User: The target is the toxin HicA: MPKLRPEKPTEVIRKLRQLGFEGPFGGGRHPVMRRPQTGKKISVPMHKGQDLPIGTLRAILRAVGISIEEWAKL

The starting nanobody is: ELQLVESGGGLVQAGGSLTVSCAASGRTDGIFLMGWSRQAPGKERELVAVITSVGYTYYADTVKGRFTISRDNAKNTLYLQMNSLKPEDTAMYYCAARRLGYLRRTYWGQGTQVTVSG

Advisor: All structures and binding effects here are computed estimates, untested by experiment.

User: Numbering each chain sequentially, tell me whether the nanobody mutant Val54Met/Arg104Phe gains or loses affinity.

Advisor: Neither; predicted affinity is about unchanged, so the starting design remains the incumbent. Met54 keeps valine's contacts with target Gly65, Ile66 and Ser67 and adds a backbone hydrogen bond to Gly65, while Phe104 gives up arginine's contact with target Arg17.

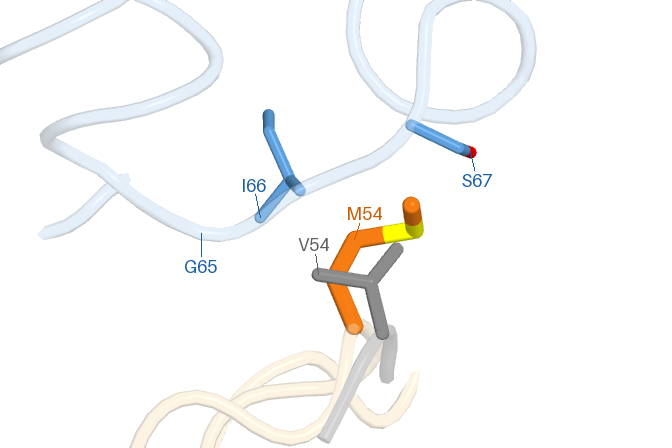
Val54Met, old side chain gray and new orange, with target Gly65, Ile66 and Ser67 in blue. In every panel, a dashed line is a polar contact in that particular model; the text follows the consensus of the predictions, so the two can differ.

User: Help me understand how Ser53Thr/Tyr56Lys/Arg104Ser affects recognition.

Advisor: Predicted recognition suffers. Ser53 donates or accepts a hydrogen bond with target Glu70, Tyr56 meets target Arg62 and Gly65, and Arg104 meets target Arg17. The mutant cannot be placed reliably, leaving the cause unclear.

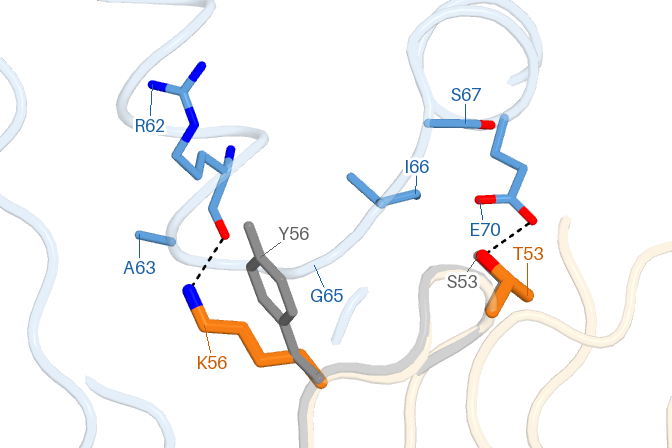
Ser53Thr/Tyr56Lys with target Arg62, Gly65 and Glu70.

User: What does Tyr102Phe do to binding?

Advisor: Nothing notable; modelled binding holds steady. Neither ring makes lasting contact with HicA.

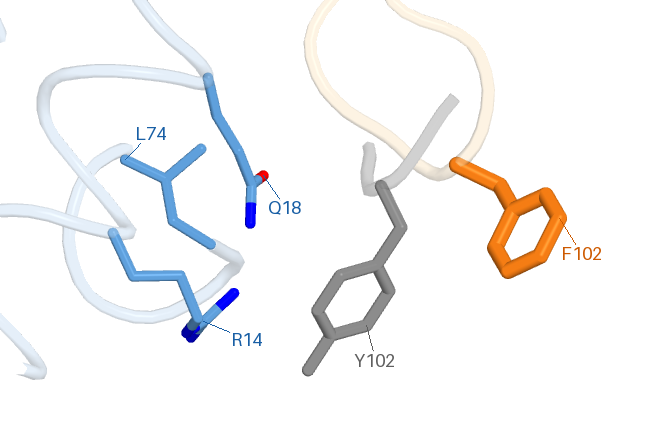
Tyr102Phe with target Arg14, Gln18 and Leu74.

User: Explain whether Tyr58Glu gains or loses affinity against the incumbent.

Advisor: Neither; computed affinity is conserved. Tyrosine rests on target Thr38, whereas glutamate hydrogen-bonds to it, touches target Lys40 and forms a salt bridge with target Arg35. The binder shifts, and the new contacts bring no clear benefit.

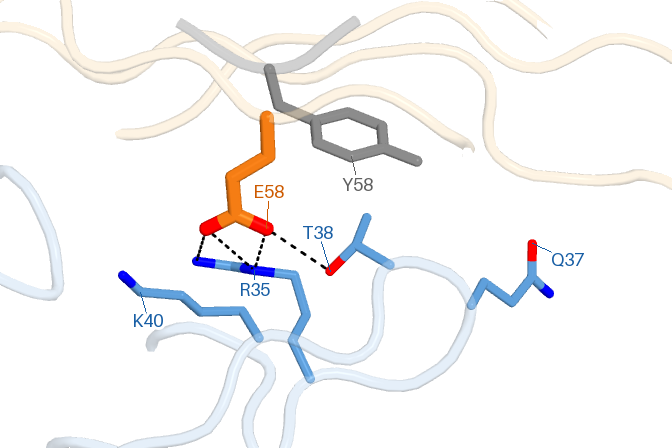
Tyr58Glu with target Arg35, Thr38 and Lys40.

User: If Ile31Arg/Gly101Asn were the only difference, would binding remain the same?

Advisor: No, it is predicted to decrease. Ile31 only grazes target Glu70, and Gly101 target Gln18. With no dependable model of the mutant complex, the loss is unexplained.

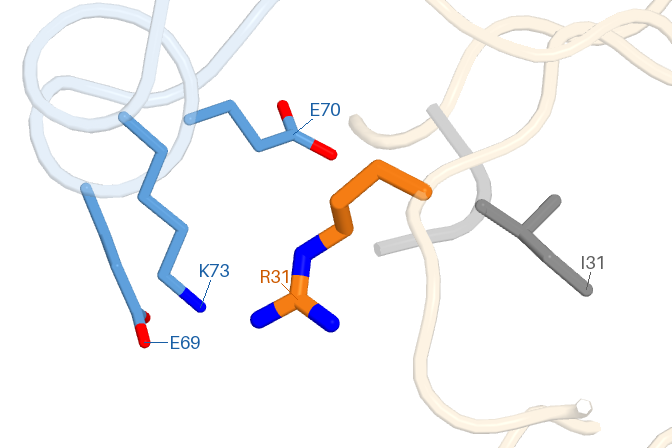
Ile31Arg with target Glu69, Glu70 and Lys73.

User: Tell me whether Arg105Leu gains or loses affinity.

Advisor: It gains predicted affinity and becomes the incumbent. Neither residue steadily touches HicA, but binder Phe32 gains contacts with target Gly65, Ile66 and Glu70, suggesting an indirect benefit.

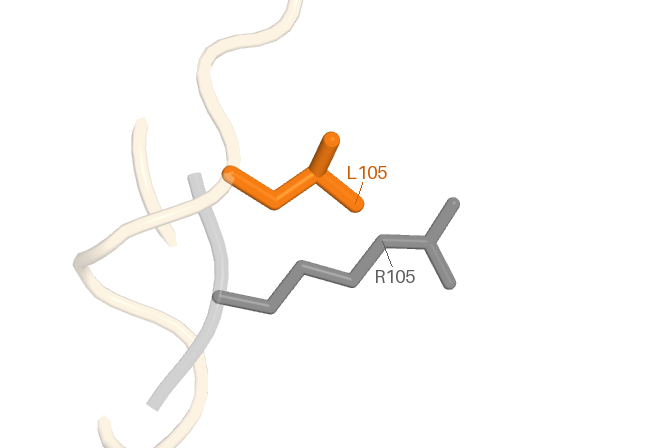
Arg105Leu, with no target residue close enough to draw.

User: How does Tyr56Lys/Tyr58Asp/Leu103Gly affect recognition?

Advisor: Predicted recognition improves greatly, and all three mutations are kept. Where tyrosine simply leans on target Thr38, Asp58 adds a hydrogen bond and pairs with target Arg35, plausibly suiting this basic patch. Lys56 extends contact from target Gly65 to Ala63 and Val64, despite the like charge of target Lys40 nearby. Gly103 sheds leucine's contacts with target Gln18 and Leu19. No single mutation can take the credit.

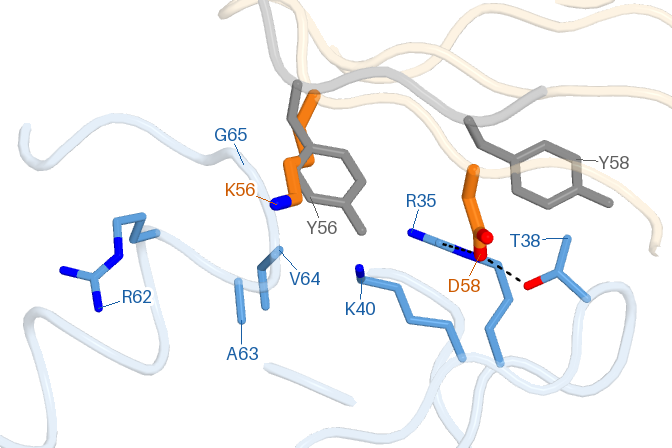
Tyr56Lys/Tyr58Asp with target Arg35, Thr38, Lys40 and Ala63.

User: What does Asp29Ser/Arg98Glu do to binding?

Advisor: It strengthens predicted binding, giving a new incumbent. Position 29 has no stable contact either way. Arg98 skims target Gln18, Leu19 and Gly20, whereas Glu98 takes over the salt bridge to target Arg35 from binder Asp58, so the charge reversal may help. Binder Val50 now meets target Thr38, and binder Gly103 forms a backbone hydrogen bond with target Gln18.

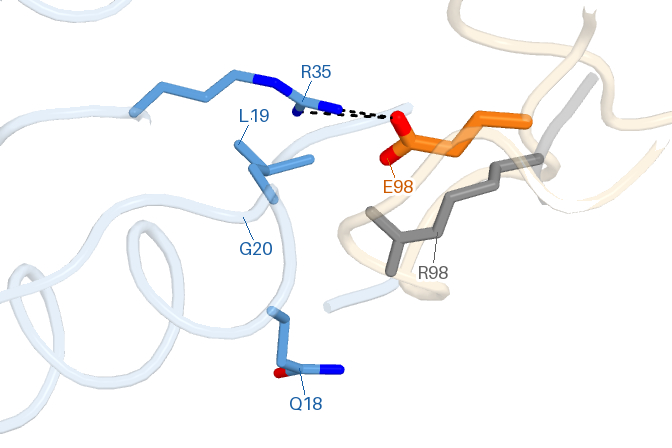
Arg98Glu with target Gln18, Leu19, Gly20 and Arg35.

User: Explain whether Tyr102His/Gly103Gln gains or loses affinity.

Advisor: It loses computed affinity. Tyrosine's faint contact and glycine's backbone bond with target Gln18 both vanish, and target Arg35 switches from binder Glu98 back to Asp58. The loop may need glycine's flexibility.

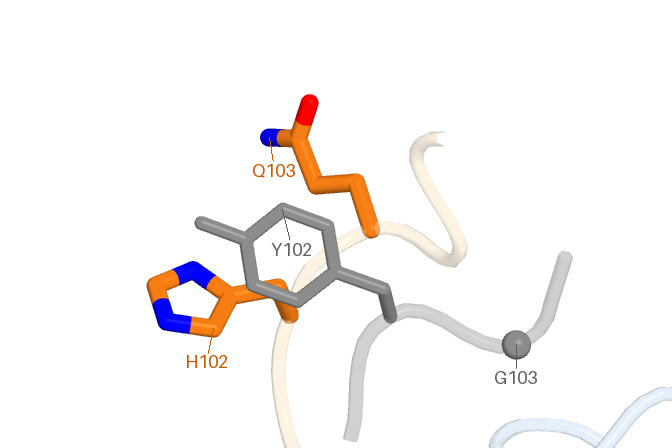
Tyr102His/Gly103Gln, with the old binder overlaid on the new pose and no target residue in range.

User: With only Phe32Ile/Asp58Trp/Leu105Ser changed, would binding remain the same?

Advisor: No, it is expected to fall sharply. In the incumbent, Phe32 covers target Leu19, Gly65 and Ile66, Asp58 pairs with target Lys40, and Leu105 touches target Gln37. Losing the ring, charge or leucine could each matter, but the mutant's placement is uncertain.

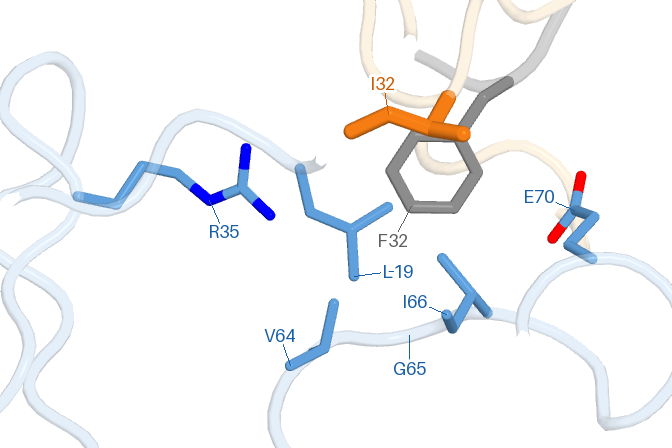
Phe32Ile with target Leu19, Gly65 and Ile66.

User: Tell me whether Val54Gly/Leu105Ala gains or loses affinity.

Advisor: It loses a great deal of predicted affinity. Val54 sits against target Gly65 and Ser67, but glycine scarcely reaches Gly65, and Ala105 lets go of target Gln37. The binder shifts and its Glu98 salt bridge breaks, suggesting that the larger side chains help seat it.

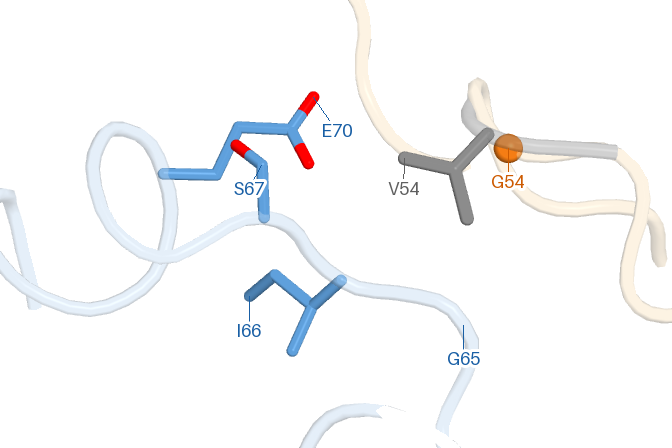
Val54Gly with target Gly65, Ile66 and Ser67.

User: I wonder how Leu100Lys affects recognition.

Advisor: Modelled recognition suffers badly. Leucine nestles against target Glu70, Lys73 and Leu74, while lysine finds no lasting partner, and binder Glu98 loses its salt bridge. This site probably prefers a nonpolar side chain to a positive charge beside Lys73.

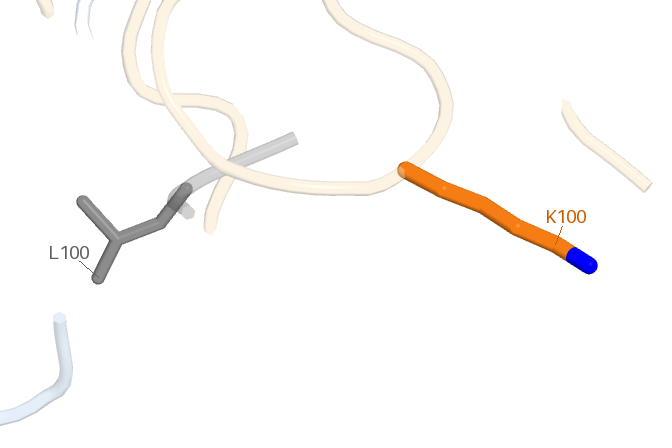
Leu100Lys, with the old binder overlaid on the new pose and no target residue in range.

User: What does Thr106Asp do to binding?

Advisor: Nothing notable; predicted binding holds steady, and the incumbent stays. Neither residue engages HicA consistently, though binder Lys56 loses touch with target Ala63.

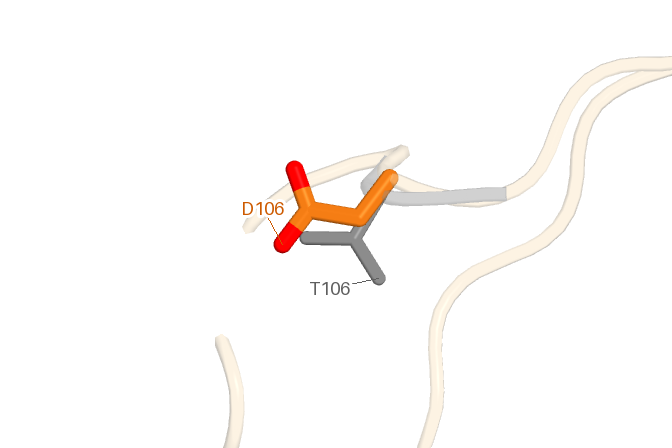
Thr106Asp, with no target residue near enough to show.

User: Explain whether Lys56Tyr/Gly103Phe gains or loses affinity.

Advisor: Computed affinity drops steeply. Tyr56 trades target Ala63 for Arg62 and removes the like charge near target Lys40, but Phe103 loses the backbone bond to target Gln18, and binder Glu98 its salt bridge. Replacing glycine may again be costly, though neither mutation is isolated.

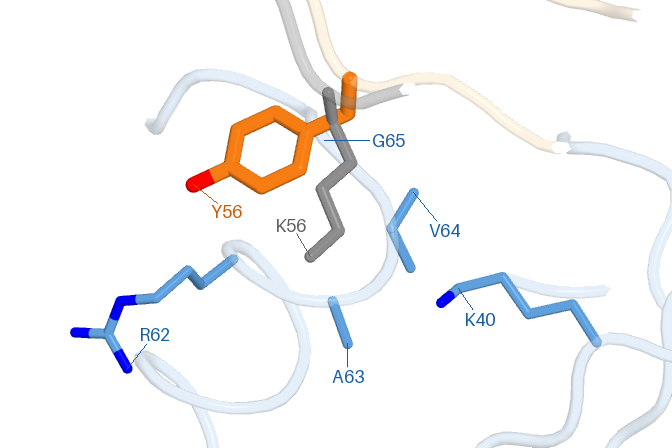
Lys56Tyr with target Lys40, Arg62, Ala63 and Gly65.

User: If Asp58Tyr/Gly103Pro were the only difference, would binding remain the same?

Advisor: No, it is predicted to decrease. Tyr58 exchanges a salt bridge with target Lys40 for contact with target Thr38. Pro103, rigid and lacking an amide hydrogen, loses the bond to target Gln18. Either loss could contribute.

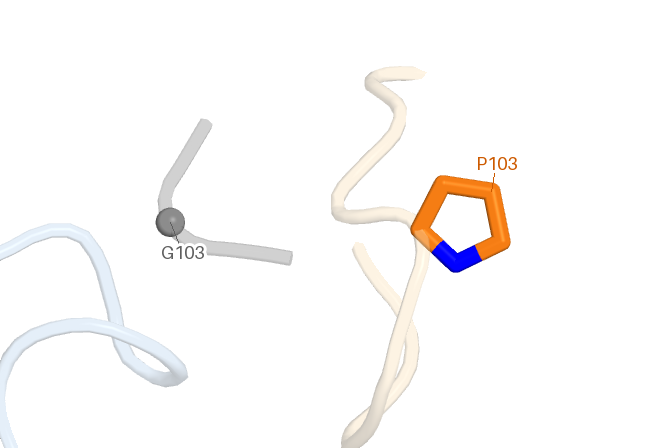
Gly103Pro, with the old binder overlaid on the new pose and no target residue in range.

User: Tell me whether Tyr102Arg gains or loses affinity.

Advisor: Neither; expected affinity is about the same, so tyrosine stays. Both residues merely brush target Gln18.

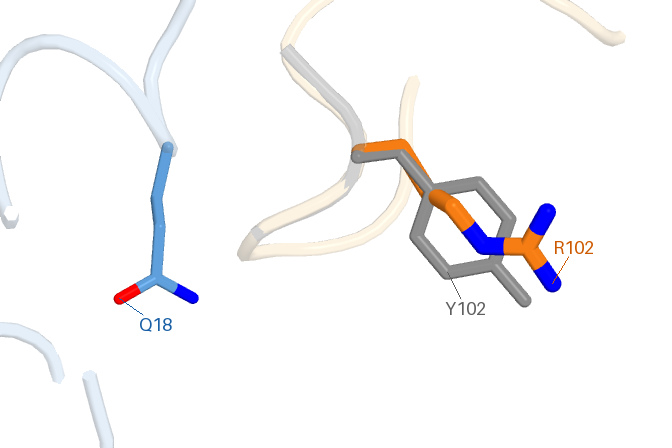
Tyr102Arg with target Gln18.

User: Help me understand the effect of Ser53Thr/Leu100Gly on recognition.

Advisor: Predicted recognition suffers severely. Glycine removes the side chain lying against target Glu70, Lys73 and Leu74, and threonine's extra methyl might disturb serine's hydrogen bond to Glu70. Both explanations are tentative, as the mutant has no reliable bound model.

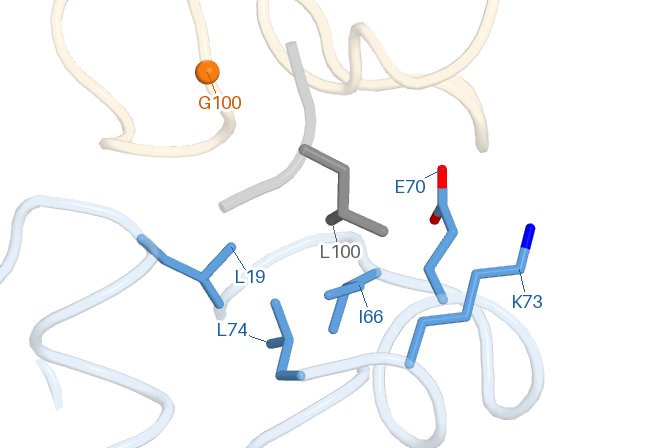
Leu100Gly, overlaid on the incumbent's pose, with target Glu70, Lys73 and Leu74.

User: What does Val50Ile do to binding?

Advisor: It weakens modelled binding. Valine touches target Thr38, while the longer isoleucine reaches target Arg35, which loses its salt bridge with binder Glu98. The added bulk may crowd that pair.

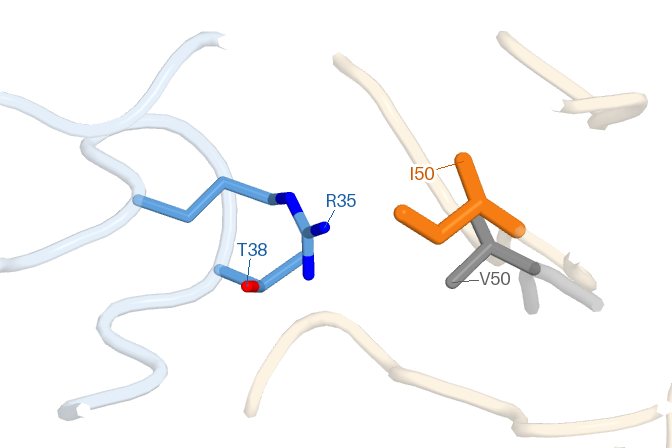
Val50Ile with target Arg35 and Thr38.

User: Which design comes out best?

Advisor: The incumbent carrying Asp29Ser/Tyr56Lys/Tyr58Asp/Arg98Glu/Leu103Gly/Arg105Leu is predicted to bind far better than the start, with a confidently modelled interface.

Its sequence is: ELQLVESGGGLVQAGGSLTVSCAASGRTSGIFLMGWSRQAPGKERELVAVITSVGKTDYADTVKGRFTISRDNAKNTLYLQMNSLKPEDTAMYYCAAERLGYGRLTYWGQGTQVTVSG

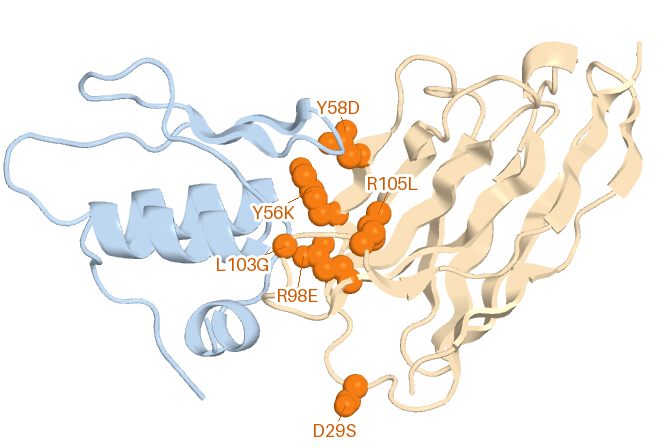
The final complex, target pale blue and binder pale orange, with side chains that differ from the start as orange spheres.

User: What does HicA want from a binder?

Advisor: The predictions favor acidic residues at binder positions 58 and 98, facing target Lys40 and Arg35, although glutamate at 58 alone brings no gain. They also favor nonpolar packing: Leu100 against target Glu70, Lys73 and Leu74, Phe32 over target Leu19 and Ile66, Val54 along target Gly65 and Ser67, and Leu47, Val50 and Leu105 around target Gln37 and Thr38.

Small binder residues supply the hydrogen bonds: Thr52 to target Gly65, Ser53 to target Glu70, and the Gly103 backbone to target Gln18. Binder Lys56 is accommodated against target Ala63 and Gly65, while positions 102 and 106 tolerate the single mutations tried.

The clearest things to avoid are lysine at 100 and extra bulk at 50, each seen in isolation. Replacing Gly103 or shrinking binder residues 32, 54 or 105 also looks unfavorable, though that evidence comes only from combined mutations.